# Antibody Fv design against a GatB/YqeY domain-containing protein from Bacillota

Target sequence: LTVLAREVKQHKDHLLECKKAGREDLVNKLQSEIQILSAYLPEQLTEEELVDIIKQVISEVGATSKADMGKVMTAVMPKVKGKTDGPLVNKLVIQLLA

Starting Fv, with each chain numbered sequentially: VH: QVQLQESGAEVMKPGASVKISCKATGYTSTYDYMEWMKQRPGGGLEYIGEINLKKGTTYYNEKFKGKATFTADTSSNTAYMQLSSLTSEDSAVYYCARRTDDLEYWGQGTTLTVSS VL: DIELTQSPATLSVTPGDSVSLSCRASQSIFDILHWYQQKSHEPPRLLIKYADERESGIPSRFSGSGSGTDFTLSINSVETEDFGMYFCGQFFSEPPTFGGGTKLEIK

Folding the sequences together gives this model.
């Protein structure tokens, strides 16, 4: 599952680069591959849903500052594994603890 | 687009204090932290701490509490790190950095030599 | 603090060789692990972020893998410009910490 989520993420990153380069043939191919791979993943969290989960975790662990980032990350990652990517979670935690 | 320019190399005597500057240009990020790193010769990197340039709040690695003090001057887009009570253990290259999830910029480094 | 242990300390190779560098974390940091290249008299340069995401402008011969505690940086067909120091760094927990480095040098 973790390997599959990484494959989807890598394909999405490549898709962005291909869009910048104007390679419509590759864009269409990558979009199709992403759709096929994503069918094997759990339903993905929206950013709004993820923010709500992170806020709840921040409250639960009593986090108040960036110094508490490790506590938040440790508690939130098991709840969202396979439903989002780690970089997005990390970015949102930083923003919400700022 | 963001460029970080640090102040020049310093040679100091034990017991002195030094202030290293880091001027940012092209800065427009909502992530307003400036981070500071230490690298001794032949050694790895050590995180010293950070300052929020808008709020003025600071975070220090426990190892550097009492050694490093951060300030900032928003009118000149310059962050400062003061190192006090210098010893030979403070001889190192010091980097300022803006490190976020999406973007990472480093200054060119400031070499500090503390010699008795 | 989270300790990052890099191995080997030194890799001596000929241009064209392929190599793997290891970084091991003292506890799970999920994929919040970054790889840096540092050449003499230069600041670190971010190569790979979040274990496997290549930074813009980094050649495709660099790739990263791993999660949890065990991470690998791979360089396929080393070029002369690749010699230097390589560090892993974690930004999962405060304070951020870095590995001791692997020196990639010409044989």
């Amino acid at each position: 599952l973790t390997v599959l989520a990484r494959e989807v993420k890598q394909h999405k990153d490549h898709l962005l680069e291909c869009k910048k380069a104007g390679r419509e043939d590759l864009v269409n191919k990558l979009q199709s591959e992403i759709q096929i791979l994503s069918a094997y993943l759990p339903e993905q969290l929206t950013e709004e849903e993820l923010v709500d989960i992170i806020k709840q975790v921040i409250s639960e662990v009593g986090a108040t500052s960036k110094a508490d980032m490790g506590k938040v990350m440790t508690a939130v990652m098991p709840k969202v594994k396979g439903k989002t990517d780690g970089p997005l979670v990390n970015k949102l935690v930083i923003q919400l603890l700022a | 687009q963001v460029q970080l320019q640090e102040s020049g190399a310093e040679v100091m005597k034990p017991g002195a204090s030094v202030k290293i500057s880091c001027k940012a240009t092209g800065y427009t990020s909502t992530y307003d932290y400036m981070e500071w790193m230490k690298q001794r010769p032949g050694g790895g990197l050590e995180y010293i701490g950070e300052i929020n340039l808008k709020k003025g709040t600071t975070y220090y690695n426990e190892k550097f509490k009492g050694k490093a003090t951060f300030t900032a001057d928003t009118s000149s887009n310059t962050a400062y790190m003061q190192l006090s009570s210098l010893t030979s253990e403070d001889s190192a290259v010091y980097y300022c950095a803006r490190r976020t999830d999406d973007l990472e910029y480093w200054g060119q480094g400031t070499t500090l030599t503390v010699s008795s | 603090d989270i300790e990052l242990t890099q191995s080997p300390a030194t890799l001596s190779v000929t241009p064209g060789d392929s190599v793997s560098l290891s970084c091991r974390a003292s506890q799970s940091i999920f994929d919040i692990l970054h790889w840096y290249q540092q050449k003499s008299h230069e600041p670190p340069r971010l190569l790979i972020k979040y274990a496997d995401e290549r930074e813009s402008g980094i050649p495709s011969r660099f790739s990263g893998s791993g999660s949890g505690t065990d991470f690998t940086l791979s360089i396929n067909s080393v070029e002369t410009e690749d010699f230097g120091m390589y560090f892993c760094g974690q930004f999962f927990s405060e304070p951020p910490t870095f590995g001791g480095g692997t020196k990639l040098e010409i044989k």

All structures here are models, and every gain, loss or lack of effect is calculated rather than measured.

## 1. Light-chain D31->F and I32->H

In CDR-L1, D31 has no stable contact with the target, while I32 lies against target N90. Predicted affinity decreases relative to the starting design, which is kept. The mutant cannot be placed reliably, so its contacts are unknown. A polar imidazole may fit less well than isoleucine, but the added phenylalanine could also be responsible.

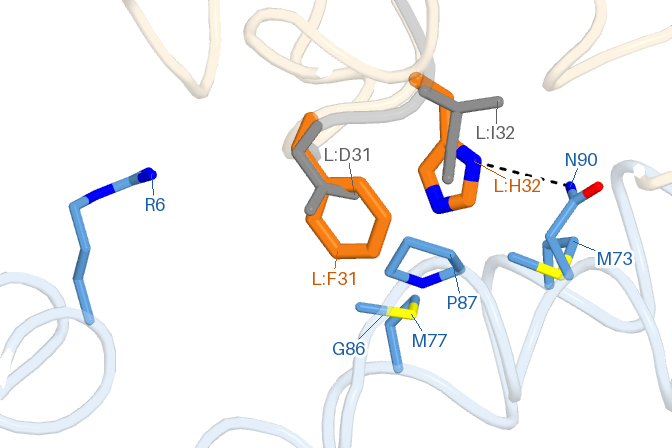
Light-chain D31->F and I32->H near target M77, P87 and N90, with old side chains gray, new ones orange and target residues blue. Each close-up shows one of several predicted models, with close polar atoms joined by dashes; only those that persist from model to model count as bonds in the text.

## 2. Light-chain F30->M and E53->Y

F30 in CDR-L1 rests on target M77, and E53 in CDR-L2 forms a salt bridge with target K9. The mutant comes out far behind the starting design in the prediction, with no dependable binding geometry. Methionine lacks the flat ring that met M77, and tyrosine lacks the charge that paired with K9. Either loss could matter.

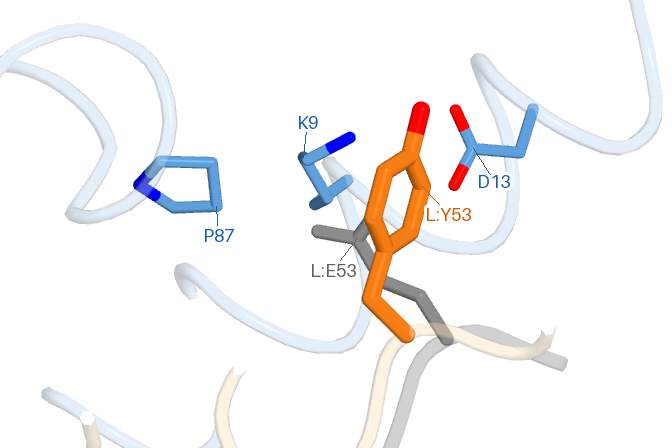
Light-chain E53->Y, overlaid on the earlier pose, with target K9, D13 and P87.

## 3. Heavy-chain Y33->K and light-chain D31->E

Heavy-chain Y33 in CDR-H1 grazes target K66 and A98, whereas light-chain D31 has no lasting partner. The pair is predicted to be strongly deleterious, and the model does not settle on a pose. Losing the ring and placing a positive charge beside target K66 seems a likelier cause than lengthening an acidic side chain.

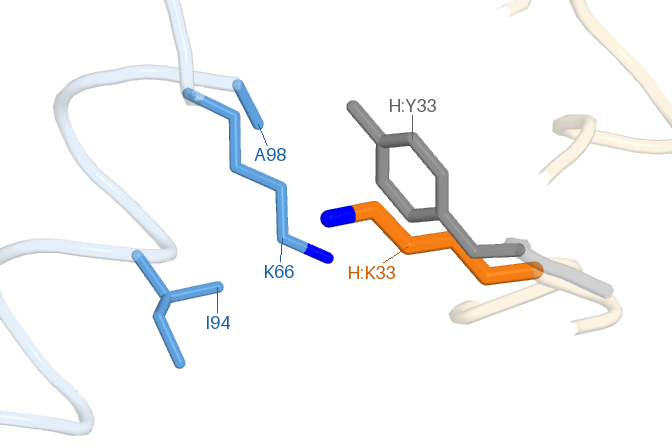
Heavy-chain Y33->K, overlaid on the earlier pose, with target K66, I94 and A98.

## 4. Heavy-chain E50->P and light-chain F92->D

Heavy-chain E50 in CDR-H2 lies along target K66 and forms a salt bridge with it. Light-chain F92 in CDR-L3 covers target M73 and T74. The modelled interaction gets much weaker, and the mutant's placement is uncertain. Proline removes the charge pairing and may distort the backbone, while aspartate is a poor chemical match for a methionine surface.

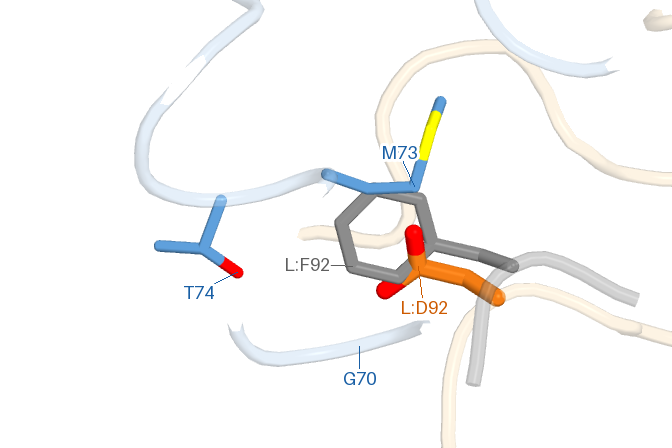
Light-chain F92->D, overlaid on the earlier pose, with target G70, M73 and T74.

## 5. Light-chain Y50->I and S93->H

Y50 in CDR-L2 packs against target P87, and S93 in CDR-L3 brushes target G70. This mutant is markedly inferior by the score, so the starting design stays. No reliable pose emerges. Aromatic rings stack well on proline, which a branched aliphatic side chain may not reproduce, and histidine could be too bulky beside G70.

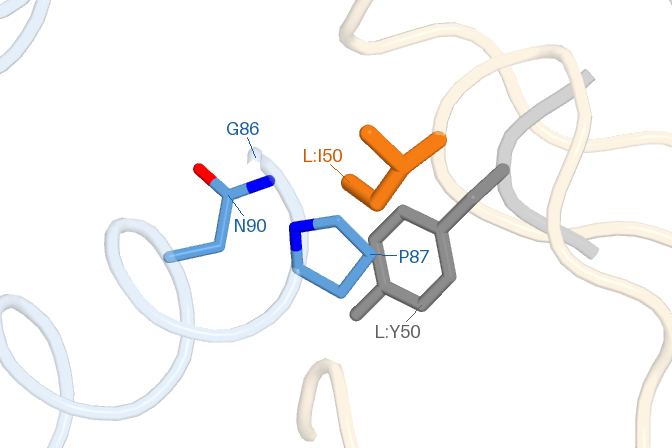
Light-chain Y50->I with target G86, P87 and N90.

## 6. Light-chain F30->Y and E94->L

F30 contacts target M77, and E94 in CDR-L3 lies against target K66 without forming a salt bridge. Predicted affinity increases, and the mutant becomes the best design so far, carrying both substitutions forward.

Y30 still meets M77 and L94 still meets K66, so the contacts do not explain the gain. Leucine may suit the hydrocarbon stem of the lysine, while tyrosine preserves the ring on M77. Their contributions cannot be separated.

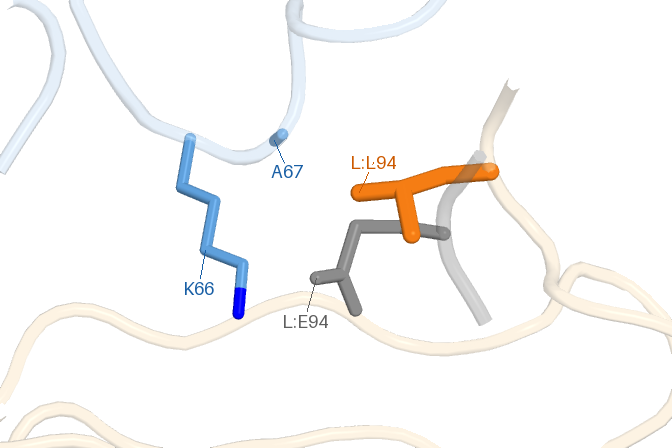
Light-chain E94->L with target K66 and A67.

## 7. Heavy-chain Y33->Q and light-chain Y30->V

In the best design so far, heavy-chain Y33 packs against target K66 and light-chain Y30 against target M77. The mutant falls far behind in the prediction and cannot be positioned with confidence. Each substitution removes an aromatic ring, plausibly reducing the surface that holds these long, flexible target side chains.

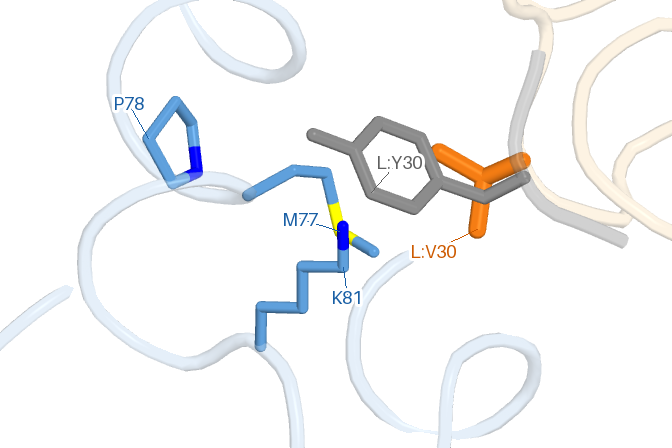
Light-chain Y30->V, overlaid on the earlier pose, with target M77, P78 and K81.

## 8. Heavy-chain Y33->F and light-chain F92->K

Heavy-chain Y33 contacts target K66, and light-chain F92 sits on target M73. Predicted affinity decreases sharply, and the pose is unresolved. Like aspartate in mutant 4, lysine puts a charge at light-chain 92, suggesting that the M73 surface prefers a nonpolar partner. A cost from losing the Y33 hydroxyl cannot be excluded.

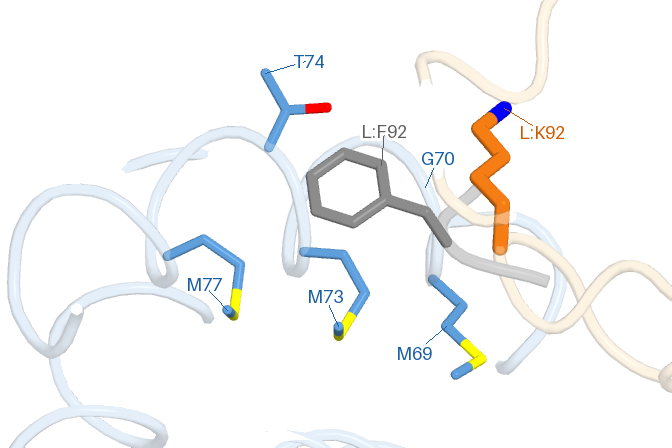
Light-chain F92->K with target M69, G70, M73, T74 and M77.

## 9. Light-chain Y50->L and F91->W

Y50 rests on target P87, while F91 in CDR-L3 only lightly touches target M69 and N90. The substitutions are together predicted to be highly deleterious, and they yield no trustworthy pose. As in mutant 5, an aliphatic residue may be a poor replacement for the ring on P87. The larger tryptophan may also crowd its neighbours.

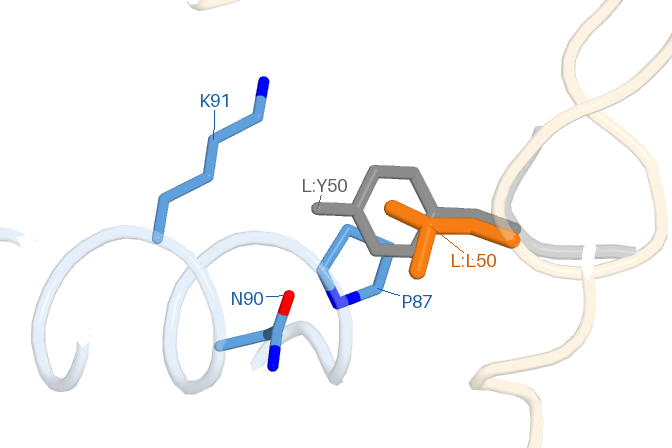
Light-chain Y50->L, overlaid on the earlier pose, with target P87, N90 and K91.

## 10. Light-chain Y30->V and D52->E

Y30 lies on target M77, and D52 in CDR-L2 contacts target R6 and forms a salt bridge with it. The mutant is inferior by the score to the best design so far.

V30 still reaches M77, but E52 has no steady target contact despite keeping the negative charge. The salt bridge may therefore depend on side-chain length, although the smaller valine could also contribute. Mutant 7 shares Y30->V and falls further, hinting that heavy-chain Y33->Q costs more than light-chain D52->E.

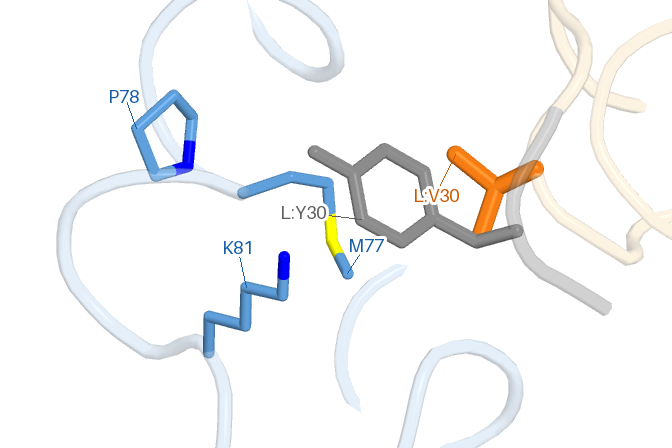
Light-chain Y30->V with target M77, P78 and K81.

## 11. Heavy-chain Y33->W and light-chain Y30->G

Heavy-chain Y33 borders target K66, and light-chain Y30 covers target M77. The modelled interaction becomes far weaker, with no well-defined pose. Glycine leaves no side chain for M77, and tryptophan may not fit the space that tyrosine fills. Lysine, glutamine, phenylalanine and tryptophan at heavy-chain 33 all accompany large losses, though always alongside another substitution.

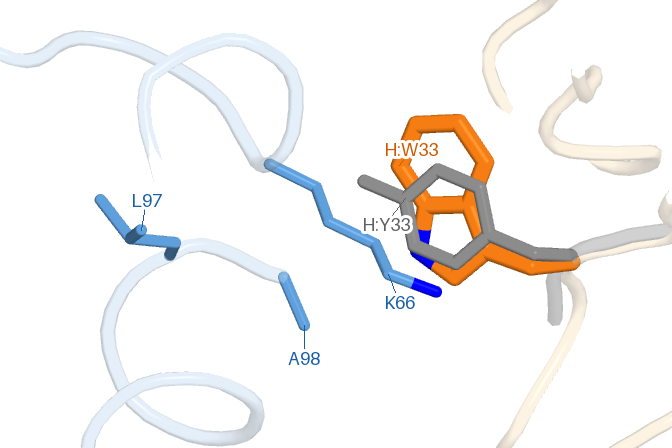
Heavy-chain Y33->W, overlaid on the earlier pose, with target K66, L97 and A98.

## 12. Heavy-chain Y31->F and D101->G

Y31 in CDR-H1 packs against target I94, and D101 in CDR-H3 makes marginal contact with target K91. The mutant comes out behind in the prediction, and its contacts cannot be assigned reliably. Phenylalanine keeps the ring, whereas glycine removes a negative charge near K91 and may loosen the loop. That makes D101->G the more plausible cause.

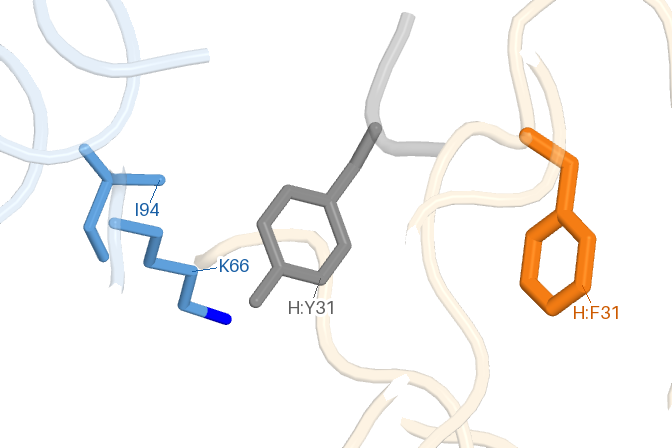
Heavy-chain Y31->F, overlaid on the earlier pose, with target K66 and I94.

## 13. Heavy-chain E104->Q and light-chain P96->Y

Neither heavy-chain E104 in CDR-H3 nor light-chain P96 in CDR-L3 touches the target consistently. Predicted affinity increases greatly, and this mutant becomes the best design so far, with both substitutions retained.

Light-chain Y96 hydrogen-bonds to target K66 and packs against target M69, while heavy-chain Q104 remains out of contact. The tyrosine probably drives the gain, since its ring can reach a nonpolar surface and its hydroxyl can engage the lysine. An indirect effect of removing the E104 charge remains possible.

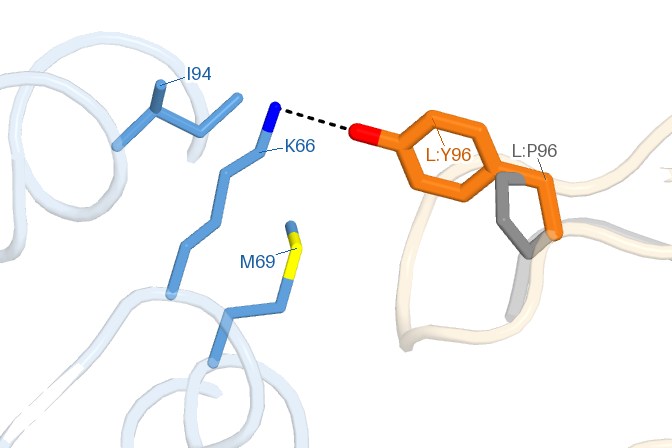
Light-chain P96->Y, with the old binder overlaid on the new pose, beside target K66, M69 and I94.

## 14. Heavy-chain D101->L and light-chain L94->S

Heavy-chain D101 now lies against target K91 and forms a salt bridge with it, and light-chain L94 contacts target K66 and M69. The pair is predicted to be strongly deleterious, leaving the pose uncertain. Leucine cannot pair with the charge on K91, and serine offers little nonpolar surface to K66 and M69. Both changes could contribute.

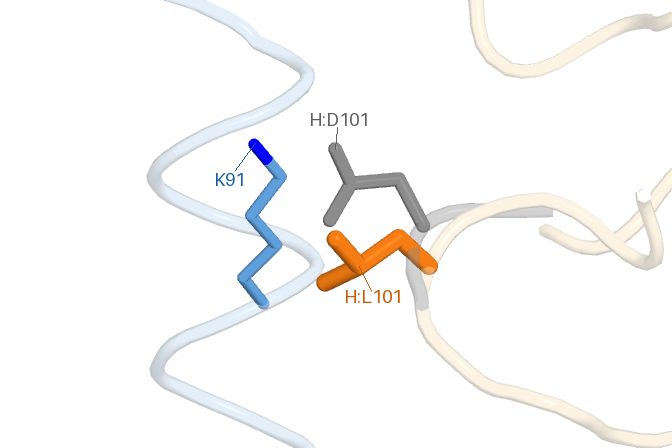
Heavy-chain D101->L, overlaid on the earlier pose, with target K91.

## 15. Heavy-chain T57->G and light-chain S93->D

Heavy-chain T57 in CDR-H2 has no persistent target contact, and light-chain S93 skims target M69 and G70. The combination is predicted to be neutral and is not carried forward.

Heavy-chain G57 also makes no stable contact. Light-chain D93 packs against G70 and hydrogen-bonds to its backbone. The cost of stripping water from the carboxylate may offset this bond, or the two substitutions may cancel.

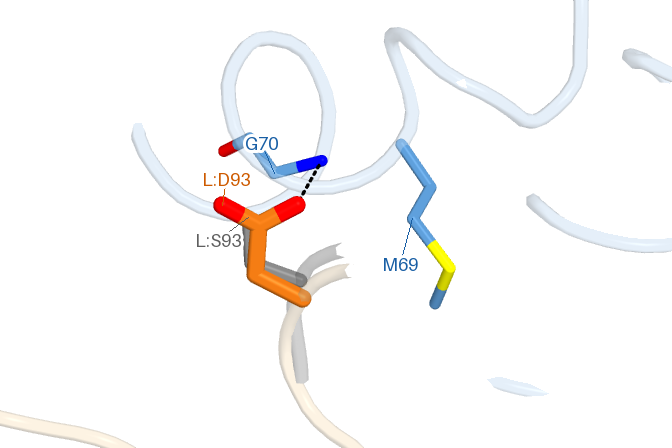
Light-chain S93->D with target M69 and G70.

## 16. Heavy-chain Y31->N and T57->G

Y31 hydrogen-bonds to target K66 and lies against target I94, while T57 has no steady partner. Predicted affinity is essentially unchanged, and the best design so far stands.

Neither N31 nor G57 holds a target contact, although light-chain D52 gains packing against target R6. The Y31 contacts thus appear dispensable or compensated, consistent with D101->G being the main liability in mutant 12.

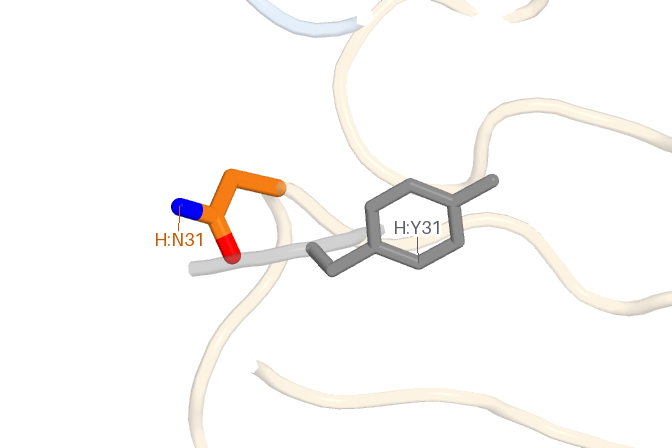
Heavy-chain Y31->N, with the old binder overlaid on the new pose and no target residue close enough to be drawn.

## The best design and what the target favors

Mutant 13 is the best overall, combining light-chain F30->Y, E94->L and P96->Y with heavy-chain E104->Q. It is far superior to the starting design by the score, and its interface is modelled with moderate confidence.

Final sequence: VH: QVQLQESGAEVMKPGASVKISCKATGYTSTYDYMEWMKQRPGGGLEYIGEINLKKGTTYYNEKFKGKATFTADTSSNTAYMQLSSLTSEDSAVYYCARRTDDLQYWGQGTTLTVSS VL: DIELTQSPATLSVTPGDSVSLSCRASQSIYDILHWYQQKSHEPPRLLIKYADERESGIPSRFSGSGSGTDFTLSINSVETEDFGMYFCGQFFSLPYTFGGGTKLEIK

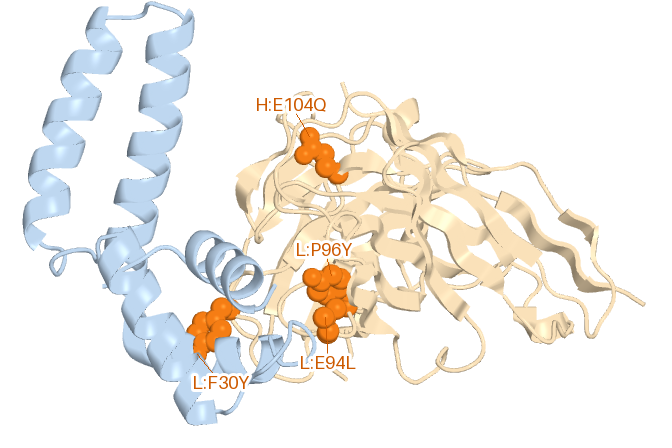
The final complex, with the target pale blue, the binder pale orange and side chains that differ from the start as orange spheres.

Because substitutions come in pairs, preferences at single positions are inferences. The predictions favor surrounding target K66, a loop residue, with both polar and nonpolar groups. Heavy-chain E50 supplies a negative charge, light-chain Y96 a hydrogen bond, and heavy-chain Y33 and light-chain L94 packing. Y96 and L94 also cover neighbouring target M69.

On the target helices, the predictions favor aromatic rings at light-chain 30 against M77, at 92 against M73 and at 50 against P87, with light-chain I32 retained against N90. They also favor acidic partners for the target's basic residues: light-chain D52 for R6, light-chain E53 for K9 and heavy-chain D101 for K91. Heavy-chain 31 and 57 appear more tolerant, and light-chain 93 accepts aspartate.

The changes to avoid, by these predictions, are replacing those rings with aliphatic or charged residues, altering heavy-chain Y33, shrinking light-chain L94 to serine, removing the salt-bridging acids and lengthening light-chain D52.